A phenylalanine in a target loop, contacted by both chains of the starting antibody Fv, was the most distinctive residue of this site on a YdbS-like PH domain-containing protein from Bacteroidota. All structures and binding outcomes here were computed, and none was tested experimentally.

Target sequence: MKKYTASRLSEGNRIFPCEILMDDLAVTLKLPGFLNGKETTIPMNRISSVDIETPLVGYSTIIIETTGEGAIIAHGFTKAEVSEMKTTLLSKILKS

Starting Fv: VH: EVQLQQSGPELVKPGASVKISCKASGYTFDDYYFNWMKQSPEKSLEWIGEIDYELGETTDNQKFKAKATLTVDKSSSTAYMQLKSLTSEDSAVYYCARDSFAYWGQGTSVTVSS VL: DIVLTQSPASLAVSLGQRATISCRASESISNPNYNALQWYQQKPGQPPKVLIYAASYLNSGVPARFSGSGSGTDFSLNIHPVEEDDIAMYFCQQHYKLPLTFGGGTKLEIK

Backbone model:
């Protein structure tokens, strides 16, 4: 299980920073809340593409598309973090 | 029960300083952030800044950087805000809050009289 | 700084009717996953209390007659039916960018 937490300095992550969780079966976007959170899970075999946006200044974004409806678009990570996420996801997709 | 207890009302002269306390009780210290707000009678709430009470690191609203100094005492779960060089424009109720603004102190009234 | 403009500044509503309060942000306060807006109720002599987080989710213990909606720059708080206990000030707050900012407030009165 790998876990990435968005920076509280990044846009939209001050109170409830989003988290990306990865295991061998799926990638999950987790949004903590007061009493409950929100989770979006994409199985590795449903991922159609993994993209990153790494601007010269500021935080980076990972974009995970599905073969059906739905996507994970998560902002607030370092360039190194989104690069590692992409590499890890592509490796796990090839194995599935 | 989570509670934030603030220090009592302050009546002070221009140019003085005050130090407001905010003591947390009734929960663990896994959430490390105290936030401070100012509410004047004719204005909306203004965010002053946030302090990580574990590390003592602050994130300040630049508007208040010269006015307010945030500190913590980790051993007593108490956050402090010092307001300096007070003027009548600093007369307001000041609040502390924790846990993404889910818990607020009762407020501390500061009155600066000439 | 992101400016939040609430309207109206004051609102008088009959018991049982609908109250609608608007909050408009000077720039978007949403990302694809999240609307970074909270609504607060403040009664006289009390601190603000969170009603709604993420623009539309009710905080624990808040009556279902409160609801929130909107995204991007335009947000609304809706109270239906209005009850006597709802006499208060209402504020929106964004936490998308630093510094955190609040709307100017809306006073709700009962006719």
């Amino acid at each position: 299980m790998k876990k990435y937490t968005a920076s509280r300095l990044s846009e939209g992550n001050r109170i409830f920073p989003c988290e990306i969780l990865m295991d061998d079966l799926a990638v999950t976007l987790k949004l903590p809340g007061f009493l409950n959170g929100k989770e979006t899970t994409i199985p590795m075999n449903r991922i159609s593409s993994v993209d990153i946006e790494t601007p010269l200044v500021g935080y980076s974004t990972i974009i995970i598309e599905t073969t059906g409806e739905g996507a994970i678009i998560a902002h607030g990570f370092t360039k190194a973090e989104v690069s590692e996420m992409k590499t890890t996801l592509l490796s796990k997709i090839l194995k599935s | 029960e989570v509670q934030l207890q603030q220090s009592g009302p302050e009546l002070v002269k221009p140019g003085a300083s005050v130090k407001i306390s905010c003591k947390a009780s009734g929960y663990t210290f896994d959430d490390y952030y105290f936030n401070w707000m100012k509410q004047s009678p004719e204005k909306s709430l203004e965010w002053i800044g946030e302090i990580d009470y574990e590390l003592g690191e602050t994130t300040d609203n630049q508007k208040f950087k010269a006015k307010a100094t945030l500190t913590v005492d980790k051993s007593s779960s108490t956050a402090y805000m010092q307001l300096k060089s007070l003027t009548s424009e600093d007369s307001a109720v000041y609040y502390c809050a924790r846990d993404s603004f889910a818990y607020w102190g009762q407020g501390t009234s500061v009155t600066v009289s000439s | 700084d992101i400016v939040l403009t609430q309207s109206p500044a004051s609102l008088a509503v009959s018991l049982g009717q609908r109250a609608t309060i608007s909050c408009r942000a000077s720039e978007s306060i949403s990302n694809p996953n999240y609307n970074a807006l909270q609504w607060y109720q403040q009664k006289p002599g009390q601190p603000p209390k969170v009603l709604i987080y993420a623009a539309s989710y009710l905080n624990s213990g808040v009556p279902a007659r409160f609801s929130g909606s909107g995204s991007g720059t335009d947000f609304s708080l809706n109270i239906h039916p209005v009850e006597e206990d709802d006499i208060a000030m209402y504020f929106c707050q964004q936490h998308y960018k630093l510094p955190l900012t609040f709307g100017g407030g809306t006073k709700l009165e009962i006719k």

Residues are numbered sequentially along each chain, without an antibody numbering scheme. The phenylalanine, target F34, formed a hydrophobic patch with I15 and F16, while target R8, E11 and R14 added charge to the site. Each round was built on the reference, the best design up to that point.

## Round 1

Heavy-chain A102L was predicted to be neutral, and the starting design remained the reference. The CDR-H3 alanine already packed against target F34, and the larger leucine found no additional partner.

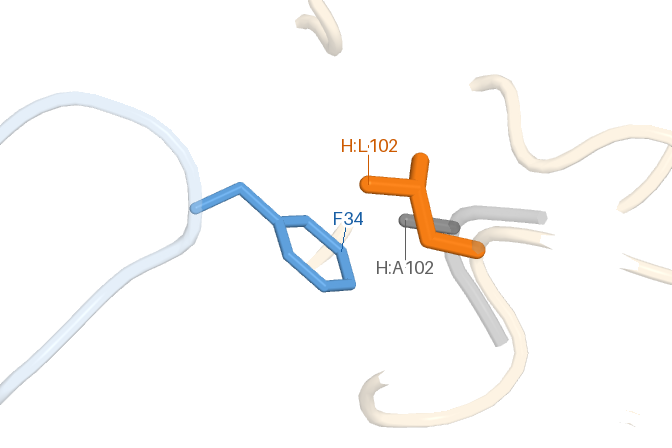
Heavy-chain A102L beside target F34, with the old side chain in gray, the new one in orange and the target in blue. Throughout, dashed lines are the polar contacts of just the one model drawn; only those that persist from model to model count as bonds in the text.

## Round 2

Heavy-chain D99S with light-chain Y96L ranked far lower and was discarded. Heavy-chain D99 had only grazed target F34, whereas light-chain Y96 had packed against and hydrogen-bonded to target E11 and G12. Leucine lacks the tyrosine's ring and hydroxyl, a plausible cost, but the variant could not be placed reliably and neither substitution was tested alone.

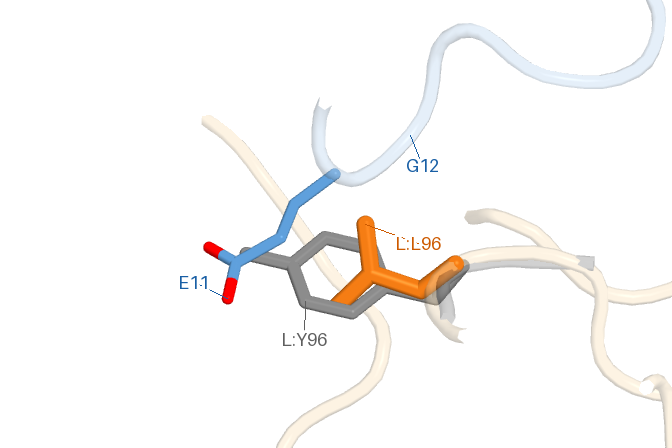
Light-chain Y96L near target E11 and G12, with the variant overlaid on the earlier pose.

## Round 3

Heavy-chain S100T with light-chain N33G, Y96V and L98A was expected to reduce affinity greatly and was dropped. Heavy-chain S100 had lain against the hydrophobic patch. Light-chain N33 had contacted target L29, L31 and the I73 backbone, Y96 had held target E11 and G12, and L98 had rested on target R14. Shortening these light-chain residues together may have removed too much support, though no dependable binding geometry emerged to show it.

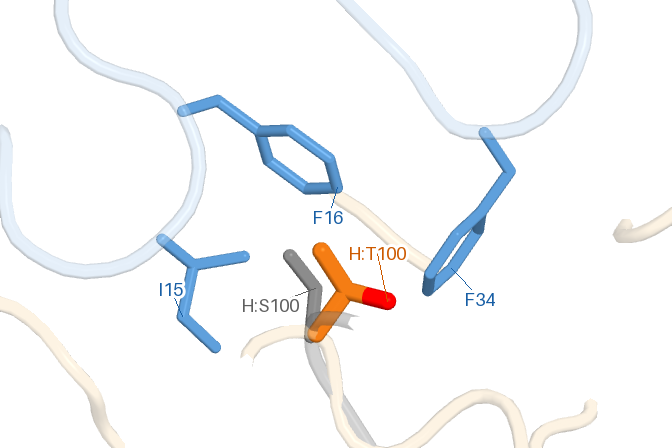
Heavy-chain S100T near target I15, F16 and F34, with the variant overlaid on the earlier pose.

## Round 4

With heavy-chain Y33I, the modelled interface deteriorated, so the tyrosine stayed. Its ring had packed against target R8, which isoleucine did not steadily reach. Heavy-chain E50 also lost its salt bridge to R8, and heavy-chain T59 lost its hydrogen bond and packing with target R14. An aromatic face suits arginine's flat, charged end, and this one probably helped organize the surrounding polar contacts.

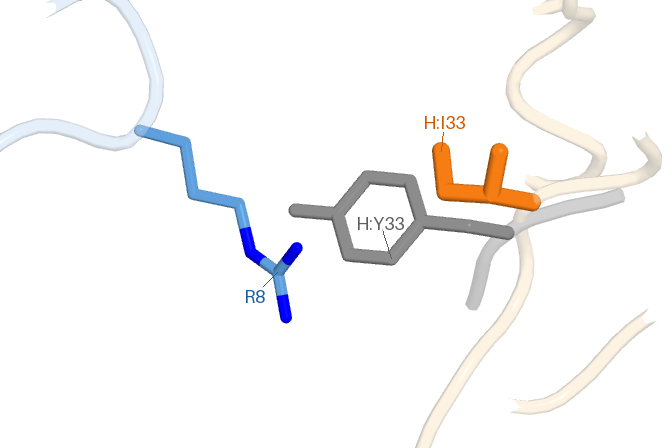
Heavy-chain Y33I beside target R8.

## Round 5

Heavy-chain S100Y and A102G with light-chain I29L and N31G ranked about level with the reference and were not kept. Heavy-chain Y100 retained target I15 and F16 but exchanged F34 for G33, and G102 lost F34. Neither new light-chain residue made steady contact. Elsewhere, light-chain Y34 gained packing on target F34 and a hydrogen bond to the F16 backbone, and light-chain Y53 bonded to the target L35 backbone. Gains and losses may have cancelled.

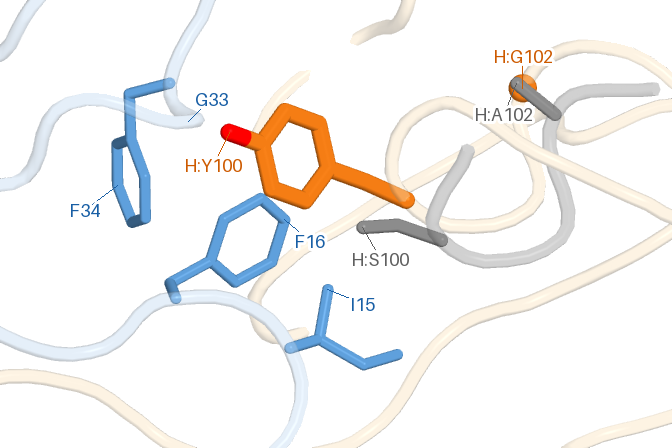
Heavy-chain S100Y and A102G with target I15, F16, G33 and F34.

## Round 6

Heavy-chain F101Y left predicted affinity essentially unchanged and was not adopted. Either ring packed against target I15, and the added hydroxyl found no target partner. Light-chain S60 lost contact with target L35, at no evident cost.

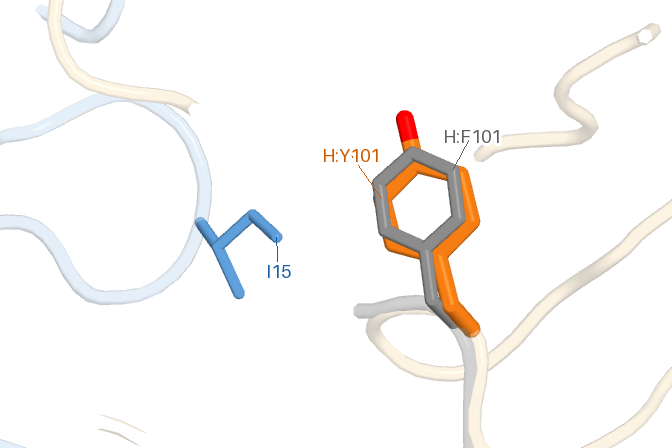
Heavy-chain F101Y against target I15.

## Round 7

Heavy-chain S100G with light-chain Y57E was predicted to be beneficial and became the reference. In CDR-L2, the tyrosine had hardly reached target K38, whereas glutamate formed a salt bridge with it. In CDR-H3, glycine gave up the serine's packing on the hydrophobic patch and only brushed target I15 and F34. Charge pairing and extra room for the loop are both possible explanations, and this round could not separate them.

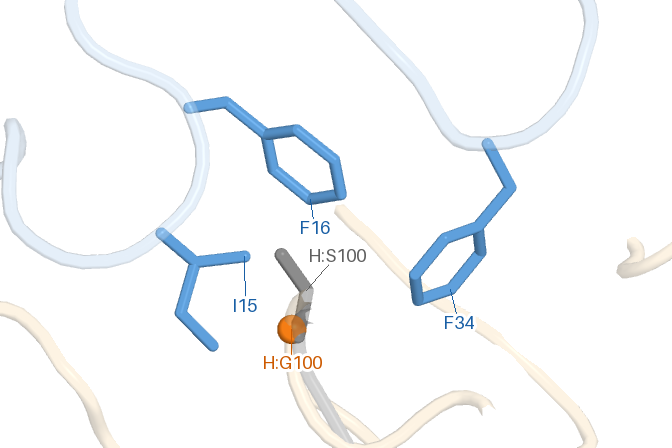
Heavy-chain S100G with target I15, F16 and F34.

## Round 8

Heavy-chain G100L ranked lower, and glycine was retained. Leucine restored packing on target I15, F16 and F34, but light-chain V50 lost target F34 and light-chain N33 lost target L29. Filling this space apparently disturbed the light chain's fit, although the tyrosine in round 5 shows that bulk could be tolerated in another context.

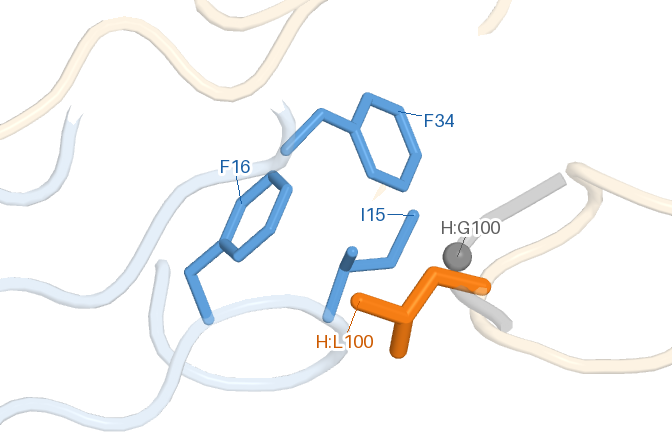
Heavy-chain G100L with target I15, F16 and F34.

## Round 9

Light-chain N31E, Y53F, S60A and L98F were together predicted to be strongly deleterious and were rejected. Framework Y53 had packed against target F16, G33 and F34, S60 against target L35, and L98 against target R14. N31 had skimmed target E11 and G12, so a glutamate there might have been repelled by E11. With the variant's placement uncertain, the cause remained open.

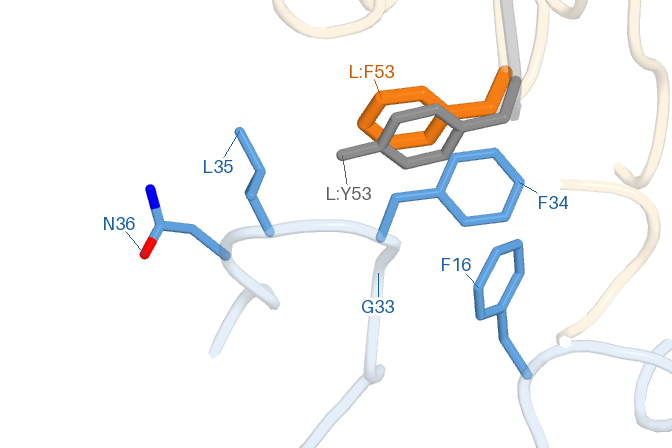
Light-chain Y53F near target F16 and G33 to N36, with the variant overlaid on the earlier pose.

## Round 10

Light-chain Y34F and Y53K made little difference to the ranking and were not carried forward. The new phenylalanine contacted target G12 and L31 instead of F16, and the lysine traded the tyrosine's packing for a hydrogen bond to the target G33 backbone. Light-chain A54, H95 and K97 picked up target F34, F16 and E11, respectively. Heavy-chain A102 and light-chain V50 lost target F34, and the salt bridge to target K38 disappeared. The interface seemed to rearrange without net gain.

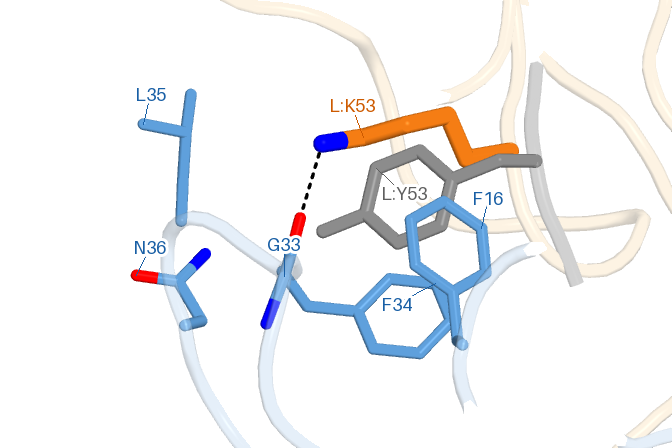
Light-chain Y53K with target F16 and G33 to N36.

## Round 11

Heavy-chain A102L, retried on the current reference, was expected to enhance affinity and was kept. Leucine packed against target F34 as alanine had, and light-chain K97 regained packing on target E11. Because the same substitution was neutral in round 1, its benefit seemed to depend on the round 7 changes. Nearby heavy-chain G100 may have let the larger hydrophobic side chain settle better against the ring.

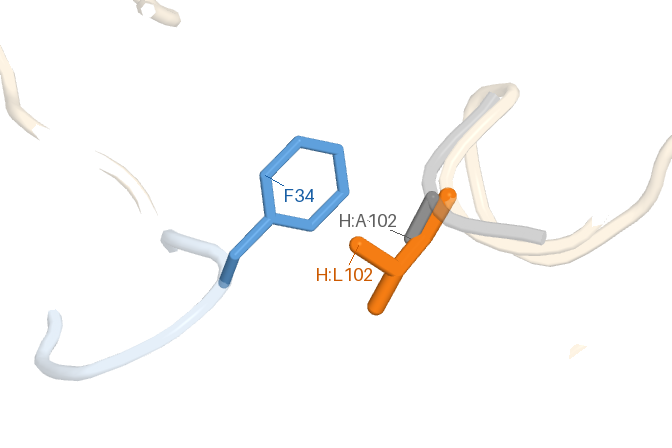
Heavy-chain A102L against target F34.

## Round 12

The modelled interface deteriorated with heavy-chain L102G, and leucine stayed. Glycine made only marginal contact with target F34. A new hydrogen bond from light-chain N31 to the target E11 backbone and packing of light-chain E57 on target K38 did not compensate, which supported a role for hydrophobic bulk here in this background.

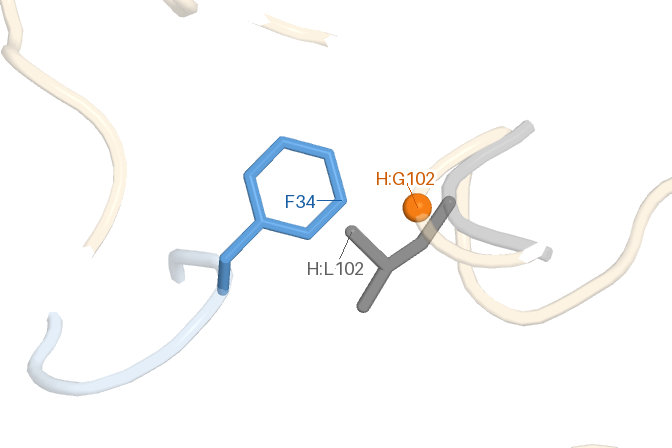
Heavy-chain L102G beside target F34.

## Round 13

Heavy-chain L55N with light-chain I29L, S30A and S56T ranked higher and became the reference. None of these CDR positions steadily contacted the target before or after. Light-chain N31 gained a hydrogen bond to the target E11 backbone and light-chain P32 reached target H75, while light-chain Y96 lost packing on target G12. A subtle reshaping of CDR-L1 could account for this, but no single substitution could be credited.

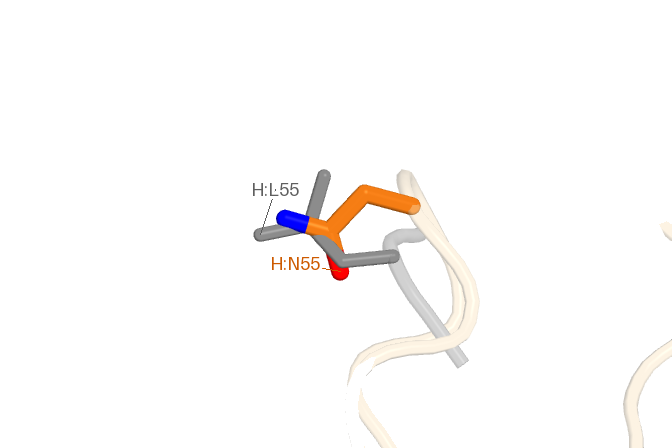
Heavy-chain L55N, with no target residue close enough to draw.

## Round 14

Heavy-chain F29D and Y32N were predicted to be neutral and were left out. Both CDR-H1 positions lacked steady target contact with either side chain. F29 usually packs inside the antibody domain, so an unchanged interface need not mean unchanged stability.

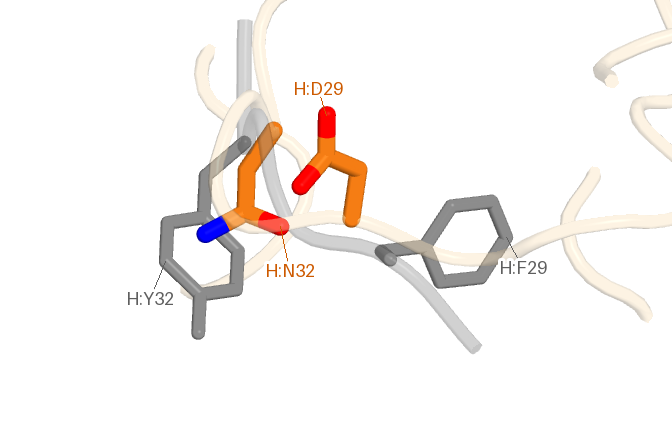
Heavy-chain F29D and Y32N, with no target residue close enough to draw.

## Round 15

Heavy-chain D99E with light-chain P32Q, Y96M and K97R ranked much lower and was set aside. Heavy-chain E99 still only grazed target F34, and light-chain Q32 kept target I73 but lost H75. Light-chain M96 and R97 preserved packing on target E11, and M96 kept the backbone hydrogen bond to target G12. Elsewhere, light-chain L100 reached target R14, but heavy-chain T59 lost its hold on that arginine and light-chain Y53 lost its bond to the target L35 backbone. These scattered losses suggested a poorer overall fit, without identifying the substitution responsible.

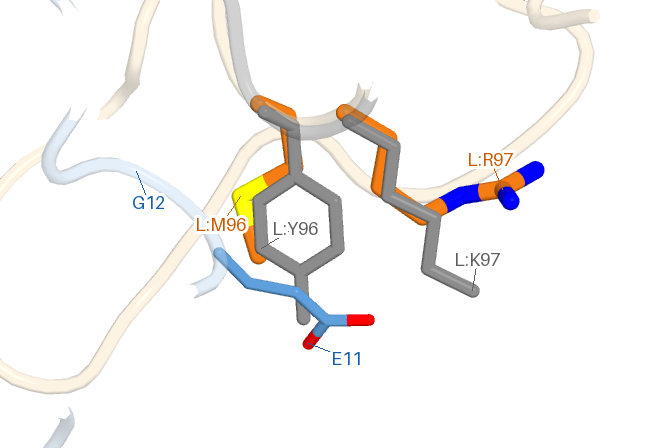
Light-chain Y96M and K97R with target E11 and G12.

## Round 16

Heavy-chain F29D alone ranked about the same as the reference, which stood. As in round 14, neither phenylalanine nor aspartate engaged the target.

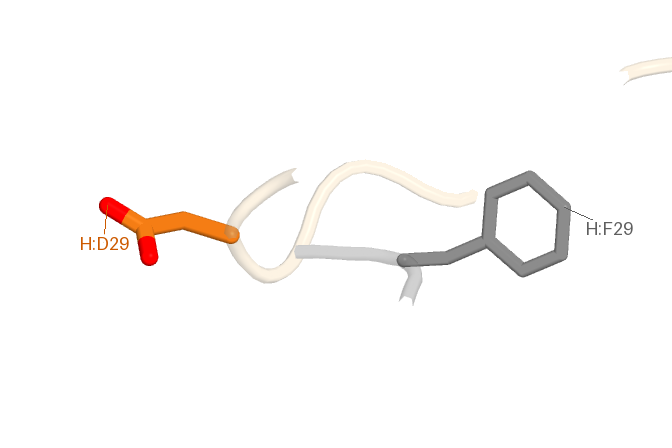
Heavy-chain F29D, with the old binder overlaid on the new pose and no target residue close enough to draw.

## Round 17

Light-chain K97N was expected to reduce affinity sharply and was rejected. This CDR-L3 lysine packed against target E11 in the reference and had formed a salt bridge with it in the starting design. Asparagine is shorter and uncharged, so reach and electrostatic attraction may both have suffered, though the variant gave no trustworthy pose to confirm this.

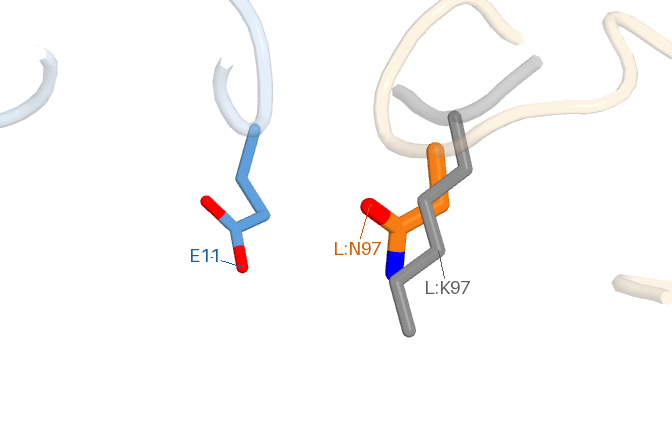
Light-chain K97N near target E11.

## What the predictions favored

The round 13 design was the best overall, ranking far above the start with a confidently predicted interface. It carried heavy-chain L55N, S100G and A102L and light-chain I29L, S30A, S56T and Y57E.

Final Fv: VH: EVQLQQSGPELVKPGASVKISCKASGYTFDDYYFNWMKQSPEKSLEWIGEIDYENGETTDNQKFKAKATLTVDKSSSTAYMQLKSLTSEDSAVYYCARDGFLYWGQGTSVTVSS VL: DIVLTQSPASLAVSLGQRATISCRASESLANPNYNALQWYQQKPGQPPKVLIYAATELNSGVPARFSGSGSGTDFSLNIHPVEEDDIAMYFCQQHYKLPLTFGGGTKLEIK

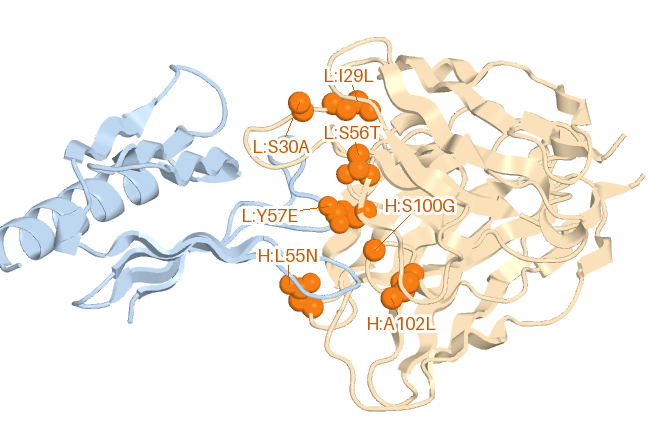
The final complex, with the target in pale blue, the binder in pale orange and side chains that differ from the start as orange spheres.

Around target F34, the predictions favored hydrophobic cover from heavy-chain L102, alongside light-chain Q38, V50 and Y53. Leucine at heavy-chain 102 helped in the design that already had glycine at heavy-chain 100 and glutamate at light-chain 57, the latter paired with target K38. Target I15 accepted either phenylalanine or tyrosine at heavy-chain 101.

On the charged side, the favored arrangement put the ring of heavy-chain Y33 against target R8, with heavy-chain E50 bridging R8 and R14, and the long, basic light-chain K97 beside target E11. Light-chain Y96 also seemed worth preserving: every variant that replaced it ranked far lower, although all carried other substitutions.

The clearest changes to avoid were isoleucine at heavy-chain 33, leucine at heavy-chain 100, glycine at heavy-chain 102 and asparagine at light-chain 97, each predicted to be deleterious as a single substitution.